Side-chain replacements in a minibinder for cobyrinic acid a,c-diamide synthase

The site on this cyanobacterial cobyrinic acid a,c-diamide synthase posed a problem of mixed chemistry: its helices presented aromatic and aliphatic side chains among both acidic and basic ones. A binder had to cover nonpolar surface while accommodating charges of either sign. All structures and effects on binding described here were computed, not measured.

Target sequence: MGYVIASVNMKGGVGKTTLTVNIATCLAKLHRKRVLVVDLDTQISATLSMISPAEFAKLRKEKMTLRQLVRQSIHPVDRRFAIQNIIQPHVCKVQGLDLLPGDIDLYDEYIVSETVHKQALQELNKEAGEKSFEQVWDEFEQNLVKNILAPIVNSYDYVILDCAPGYNLLTRSSLLASDYYLLPAKPEPLSLVGIQLLERRIERMRTKYQNTNSVNIQLLGIVFSMSGFLFMRRYYKQVIKRVSEDYSAAQIFATRVPNDVDIAKAIDNYRPVVVDSPGSNGAKAFMNLTKEFLQKLNTSTGMKEQTSKMSLVDLE

Starting binder, 68 residues: MDEDEKEKYKFIYTAAIRGLFKYSQKIKNSDPKRSKKAFAIAKKLFLESKDNFDFSEEQIKEFESFLK

Predicted complex (target, then binder):
Amino acid sequence: MGYVIASVNMKGGVGKTTLTVNIATCLAKLHRKRVLVVDLDTQISATLSMISPAEFAKLRKEKMTLRQLVRQSIHPVDRRFAIQNIIQPHVCKVQGLDLLPGDIDLYDEYIVSETVHKQALQELNKEAGEKSFEQVWDEFEQNLVKNILAPIVNSYDYVILDCAPGYNLLTRSSLLASDYYLLPAKPEPLSLVGIQLLERRIERMRTKYQNTNSVNIQLLGIVFSMSGFLFMRRYYKQVIKRVSEDYSAAQIFATRVPNDVDIAKAIDNYRPVVVDSPGSNGAKAFMNLTKEFLQKLNTSTGMKEQTSKMSLVDLE
Amino acid sequence: MDEDEKEKYKFIYTAAIRGLFKYSQKIKNSDPKRSKKAFAIAKKLFLESKDNFDFSEEQIKEFESFLK
């Protein structure tokens, strides 16, 4: 059974996509895992960090992007695309690293309009009229990303979702489909407010859906970037002190994402830095972040699995 | 309902009302019975939500324009 990991933030520019793509690449290249990166951000930064614009343009023209899967989840279409045929295998010449390309047209308005239109047609037939509009939407939200991933989730060790900033439909649906979430942030006082806001929203989501047993998402960890300004070192210490009041050391990554020119160059080459410049400080930092990722994940799942197995045996 | 939930459902209601009114207009000649039902549902959703969400004056004018 593979793990679904959502990479999320409230504000852009925190290195989310770079973190997502490079951890996924390290997992596949260095740890020989089967990894799928899913680009759920309409900026398509993860897609363009792994394939060229020319390759993306061809895929989009051929309807080989996430947009097609979202669209066919809303209403019947003449031709249904299998997710396996849309996934791009072994991207960046890394065996076991696959990409589900994003699209600039994943907007919620189209999805909402088609979903509501479908519900209205069901009400015209009378049997669908027992659910409130909010209930119909909430069911759609709970299942959208989960159902898209269902045919392939067991073919991967990790499915990593690169979510759009904020708290939109696709980000909420991705969180509802995920086992863990990863929280990249700048080490600034305003980032703490954003972290706390996102955590409160996730807790409300858990409470709202607790009766359906559909939400089991847990924080894997907060990953801080490095500032390019040397005077910001004091802020990092203050931020870590404040974060440590609300989060355990197990929930905070020790390695930070460095400010490295080779990361920017790799993005310009449409490749992860761990492939483009494997000897760089940026690449080495992502290798260490990936080791921490695996350690934190093993601790979390190992304790869950041990507790579950012990409970079953003990009841005997 | 808190502010995050209100903002979420305000967006959902806006898309639903607009989409159903436009659908009703699209099929008015080809399927008049379904067109009338879609219009009635859009109107019901608008009237039920009008006072519960902070729709802008522009949004209200848009929705009321479909009632003509």

Binder helix 1 made most of the starting contacts, while helix 2 reached target L124 and F133. In each round, a script made replacements in the parent, the best design up to that point. Replaced residues always belong to the binder.

Round 1. D4E lengthened an aspartate paired with target R201 and R204, and I12Q replaced an isoleucine resting on target F133 and W137. Predicted affinity decreased. No reliable pose emerged, though a polar amide plausibly suited the two aromatic rings less well than a hydrocarbon did.

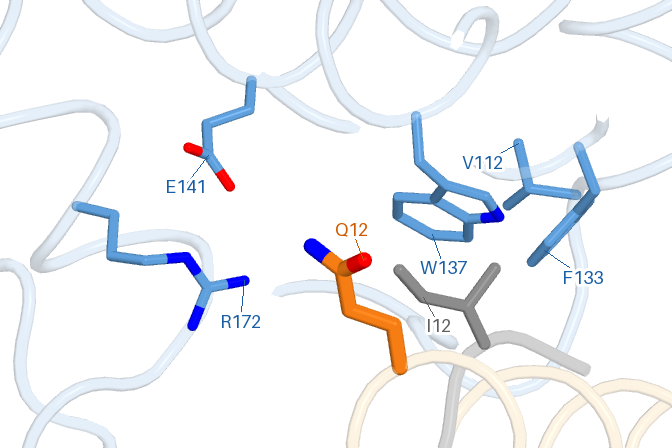
I12Q, with the old side chain gray, the new one orange, and target residues including F133 and W137 blue. Only one of the repeated predictions is pictured each time, with dashes for its possible hydrogen bonds; a bond that most other predictions lack is treated as absent in the text.

Round 2. D4E, at the contact with target R201 and R204, was combined with Y9K, whose tyrosine lay against target E134 and hydrogen-bonded to D138 and K208. The variant underperformed in silico and could not be placed with confidence. Losing the tyrosine's ring and hydrogen bonds may have contributed.

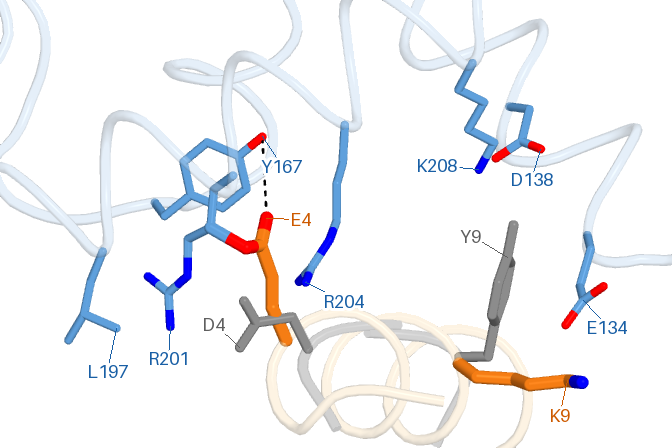
D4E and Y9K with target E134, D138, R201, R204 and K208.

Round 3. A15I enlarged an alanine that grazed target E109 and S113, while R18H replaced an arginine salt-bridged to E109. Predicted binding was about unchanged, and the parent was kept. I15 settled against target V112 and S113, but H18 found no lasting partner, so a gain and a loss may have cancelled.

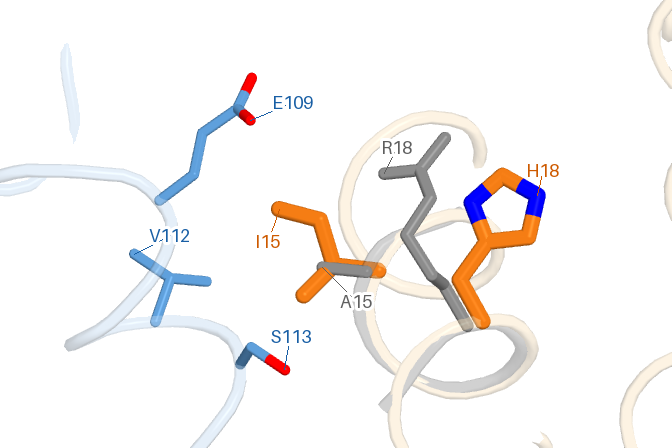
A15I and R18H with target E109, V112 and S113.

Round 4. K8W replaced a lysine bridging target D138 and E141, A16L enlarged a residue touching target V116 and F133, and A38Y altered one without a steady contact. The variant was predicted to bind more weakly. Its pose was uncertain, leaving lost charge pairing and crowding as possible causes.

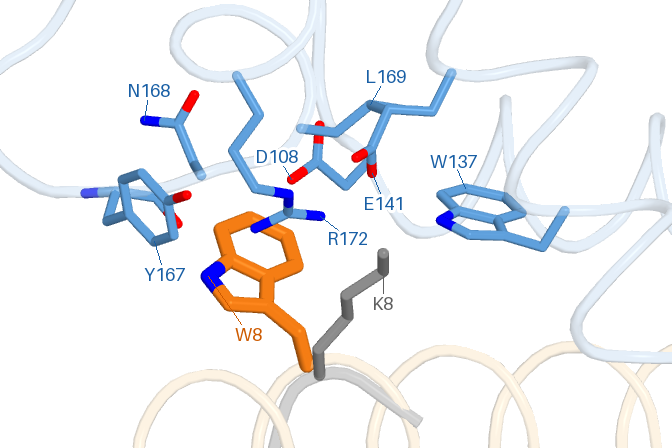
K8W, laid onto the parent's pose, with target W137, E141 and R172.

Round 5. A15H replaced the alanine near target E109 and S113, I41Y an isoleucine on target L124, and N52K a loop residue with no steady partner. Predicted affinity increased greatly, and the variant became the parent. H15 met target E109 and V112, Y41 covered target A120 and E123, and K52 formed a salt bridge with target E134. Broader packing and the added charge pair could both have helped, but their shares were not separated.

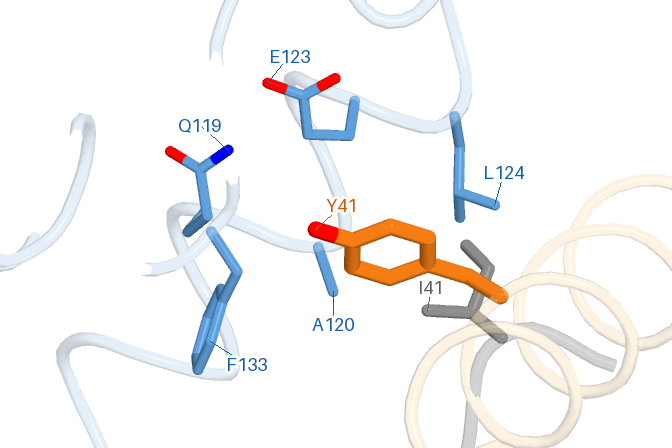
I41Y with target A120, E123 and L124.

Round 6. K8L and Y9K replaced the lysine paired with target D138 and E141 and the tyrosine bonded to target D138 and K208; Y23H changed a ring lying on target H117 and L121. The variant came out far behind in the prediction. No dependable pose was obtained, perhaps because several contacts were disturbed together.

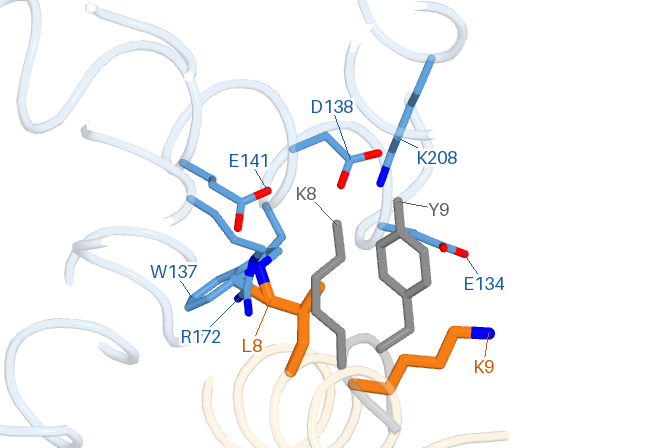
K8L and Y9K with target E134, D138, E141 and K208.

Round 7. Y9K, at the contact with target E134, D138 and K208, accompanied L45E, which replaced a leucine on target F133. Predicted affinity decreased. The pose shifted: K9 paired with target E134, E45 remained on target F133, and binder H15 lost its packing. The new salt bridge apparently could not offset the lost hydrogen bonds or a carboxylate placed against a nonpolar ring.

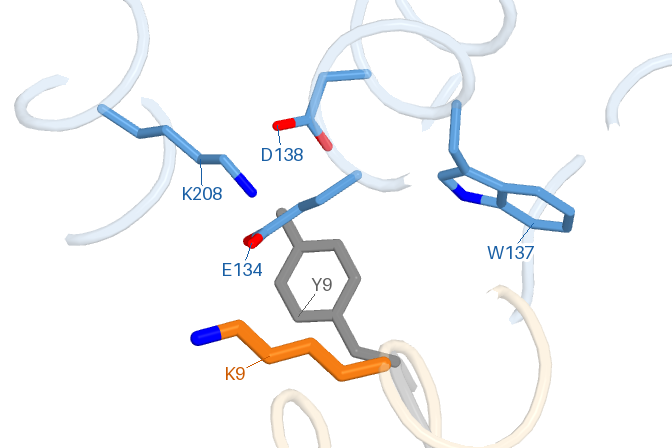
Y9K with target E134, W137, D138 and K208.

Round 8. D4E lengthened an aspartate that now paired only with target R201, and R34E replaced an arginine resting on target L121. The variant outperformed the parent in silico and was carried forward. E4 bridged target R201 and R204 and touched Y167, whereas E34 only grazed target L124 and N125. Glutamate's longer reach probably helped, which would implicate the accompanying replacements in rounds 1 and 2, although D4E was never tested alone.

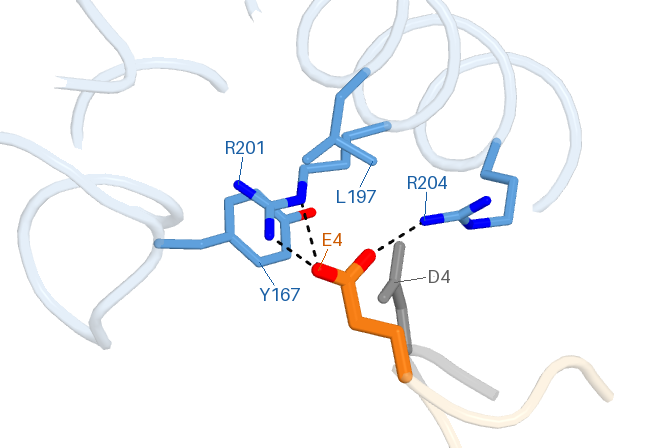
D4E with target Y167, R201 and R204.

Round 9. L20V shortened a leucine on target A120, and F53Y added a hydroxyl to a ring just reaching target E134. Predicted to bind more tightly, this design became the parent. Y53 hydrogen-bonded to target E134, while V20 kept only marginal contacts. The new bond was the likelier benefit, though the two changes were not tested separately.

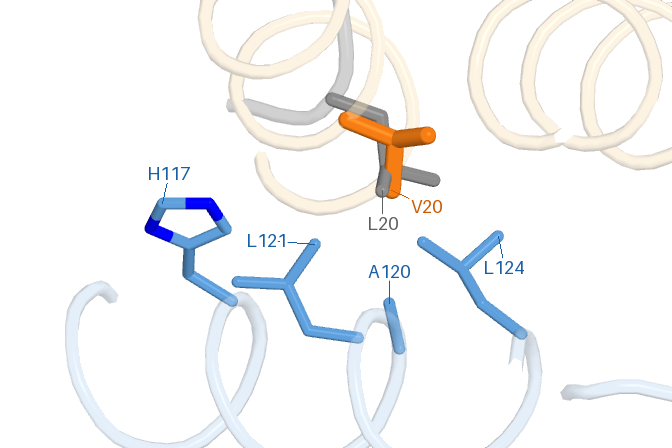
L20V with target H117, A120 and L121.

Round 10. D2N and K8T replaced residues salt-bridged to target R204 and E141, respectively; E48R replaced a glutamate touching target S132 and bonded to the F133 backbone. Predicted affinity decreased sharply, and no reliable pose remained. Any of the three could have contributed, since each removed or reversed a charge at the interface.

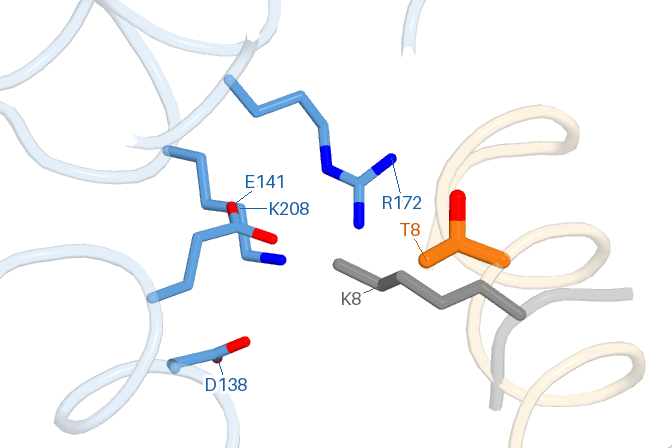
K8T with target D138, E141, R172 and K208.

Round 11. K8A truncated the lysine paired with target E141, while A38K replaced an alanine against target L124. The variant was predicted to bind much more weakly. With its placement uncertain, a missing salt bridge and a long charged chain beside the target leucine were both plausible explanations.

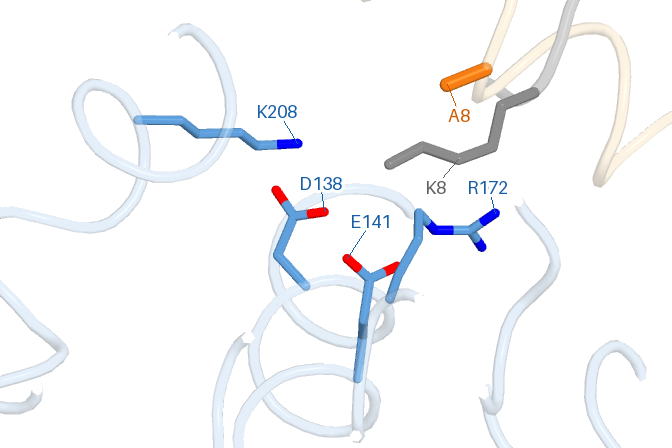
K8A with target D138, E141, R172 and K208.

Round 12. I12Y replaced the isoleucine among target V116, F133 and W137, and H15Q the histidine on target S113 and V116. The pair came out behind in the prediction. Y12 kept the aromatic contacts and hydrogen-bonded to target R172, while Q15 lay against target E109 and V112. Neither covered target V116, which may have cost more than the new bond returned.

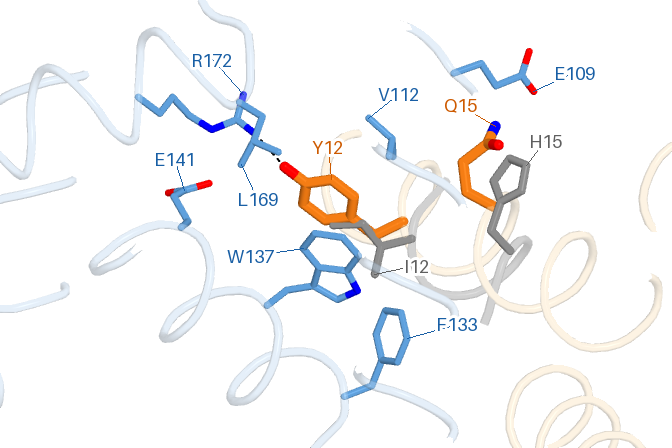
I12Y and H15Q with target E109, V112, F133, W137 and R172.

Round 13. K8M replaced the lysine that paired with target E141 close to R172 and K208; D54E changed a loop residue without steady contacts. The variant underperformed by a wide margin in silico. M8 only brushed the target, and E54 still had no partner. Methionine approximates lysine's length without its charge, so the salt bridge seemed to outweigh any repulsion from the nearby basic residues.

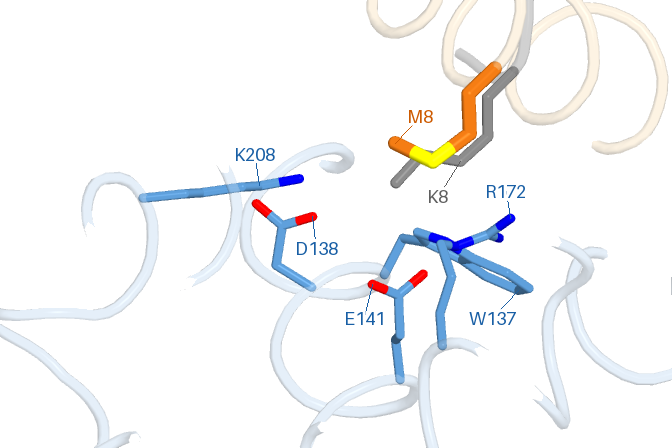
K8M with target W137, E141, R172 and K208.

Round 14. D2E lengthened the aspartate paired with target R204, and E4M replaced the glutamate bridging target R201 and R204. A large decrease in predicted affinity followed. E2 scarcely reached target R204, and M4 lay on target R201 without a charge to offer. The loss of salt bridges at both positions was the likely cause.

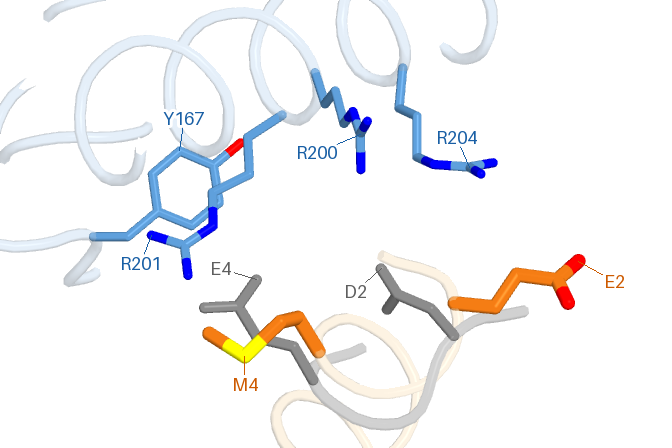
E4M and D2E with target Y167, R201 and R204.

Round 15. Y9F removed the hydroxyl bonded to target D138 and K208, Y13I replaced a tyrosine on target F133 and E134, and L45I reshaped a leucine on F133. Much weaker binding was predicted. F9 packed against target F133, E134 and W137, I13 touched only F133, and I45 nearly lost that ring. Nonpolar contact apparently did not compensate for the tyrosines' hydrogen bonds, though looser packing may also have mattered.

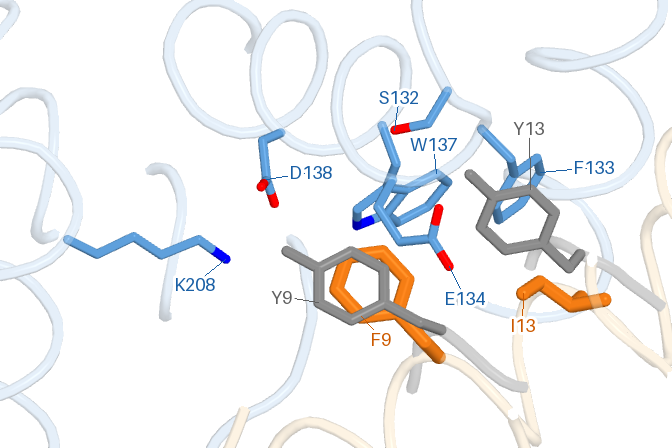
Y9F and Y13I with target F133, E134, D138 and K208.

Round 16. Y13F removed the hydroxyl bonded to the backbone of target E134, and K44I replaced a lysine that grazed target K131. The prediction put this variant far behind. F13 still lay on target F133 and E134, and I44 made no steady contact, while binder I12 and H15 both lost target V116. The hydroxyl may therefore have helped hold helix 1 in position.

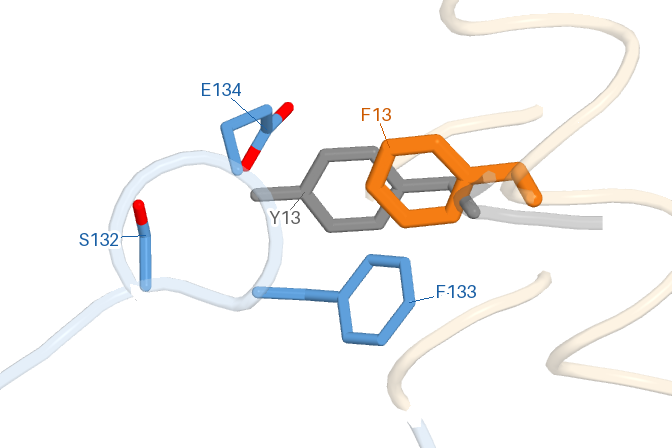
Y13F with target S132, F133 and E134.

Round 17. M1E replaced a methionine at the edge of target E134, and Y13H the tyrosine that covered target F133 and bonded to the E134 backbone. Predicted affinity decreased steeply, with no trustworthy pose. Histidine may have been too short to reproduce the tyrosine's bond, and target E134 may have repelled the new glutamate.

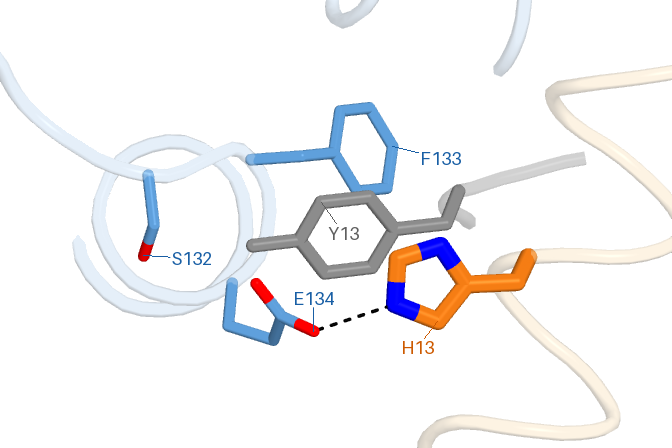
Y13H with target S132, F133 and E134.

The best design was that of round 9, which carried D4E, A15H, L20V, R34E, I41Y, N52K and F53Y. It ranked far ahead of the start in the prediction, with a confidently modelled interface.

Final sequence: MDEEEKEKYKFIYTHAIRGVFKYSQKIKNSDPKESKKAFAYAKKLFLESKDKYDFSEEQIKEFESFLK

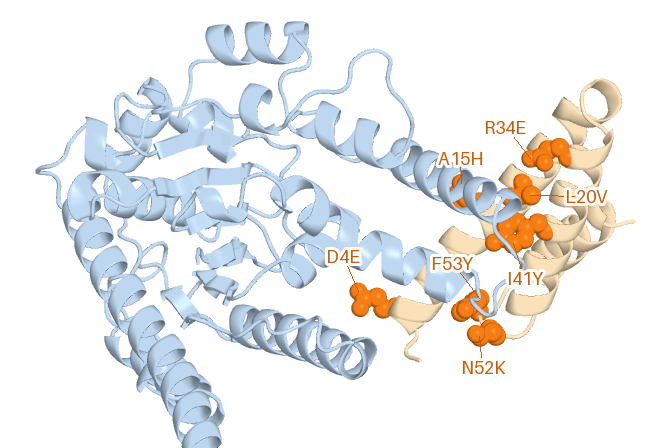
The final complex, with the target pale blue, the binder pale orange and side chains that differ from the start as orange spheres.

The predictions favored a nonpolar centre surrounded by matched polar groups. Binder I12, A16 and L45 covered target F133, with the aliphatic I12 also reaching V116 and W137. Tyrosines at binder positions 9 and 13 combined packing with hydrogen bonds. Among the charges, binder D2 and E4 faced the target arginines R201 and R204, and binder K8 paired with target E141. Gains, always from combined replacements, came with a longer acid at binder position 4, rings at 15 and 41, and partners for target E134 at 52 and 53.

The predictions disfavored every variant that replaced binder K8, Y9, I12 or Y13, although each also carried other changes. They argued against neutralizing the paired charges, removing the bonded tyrosine hydroxyls, or exchanging the aliphatic side chains on target F133 for polar ones.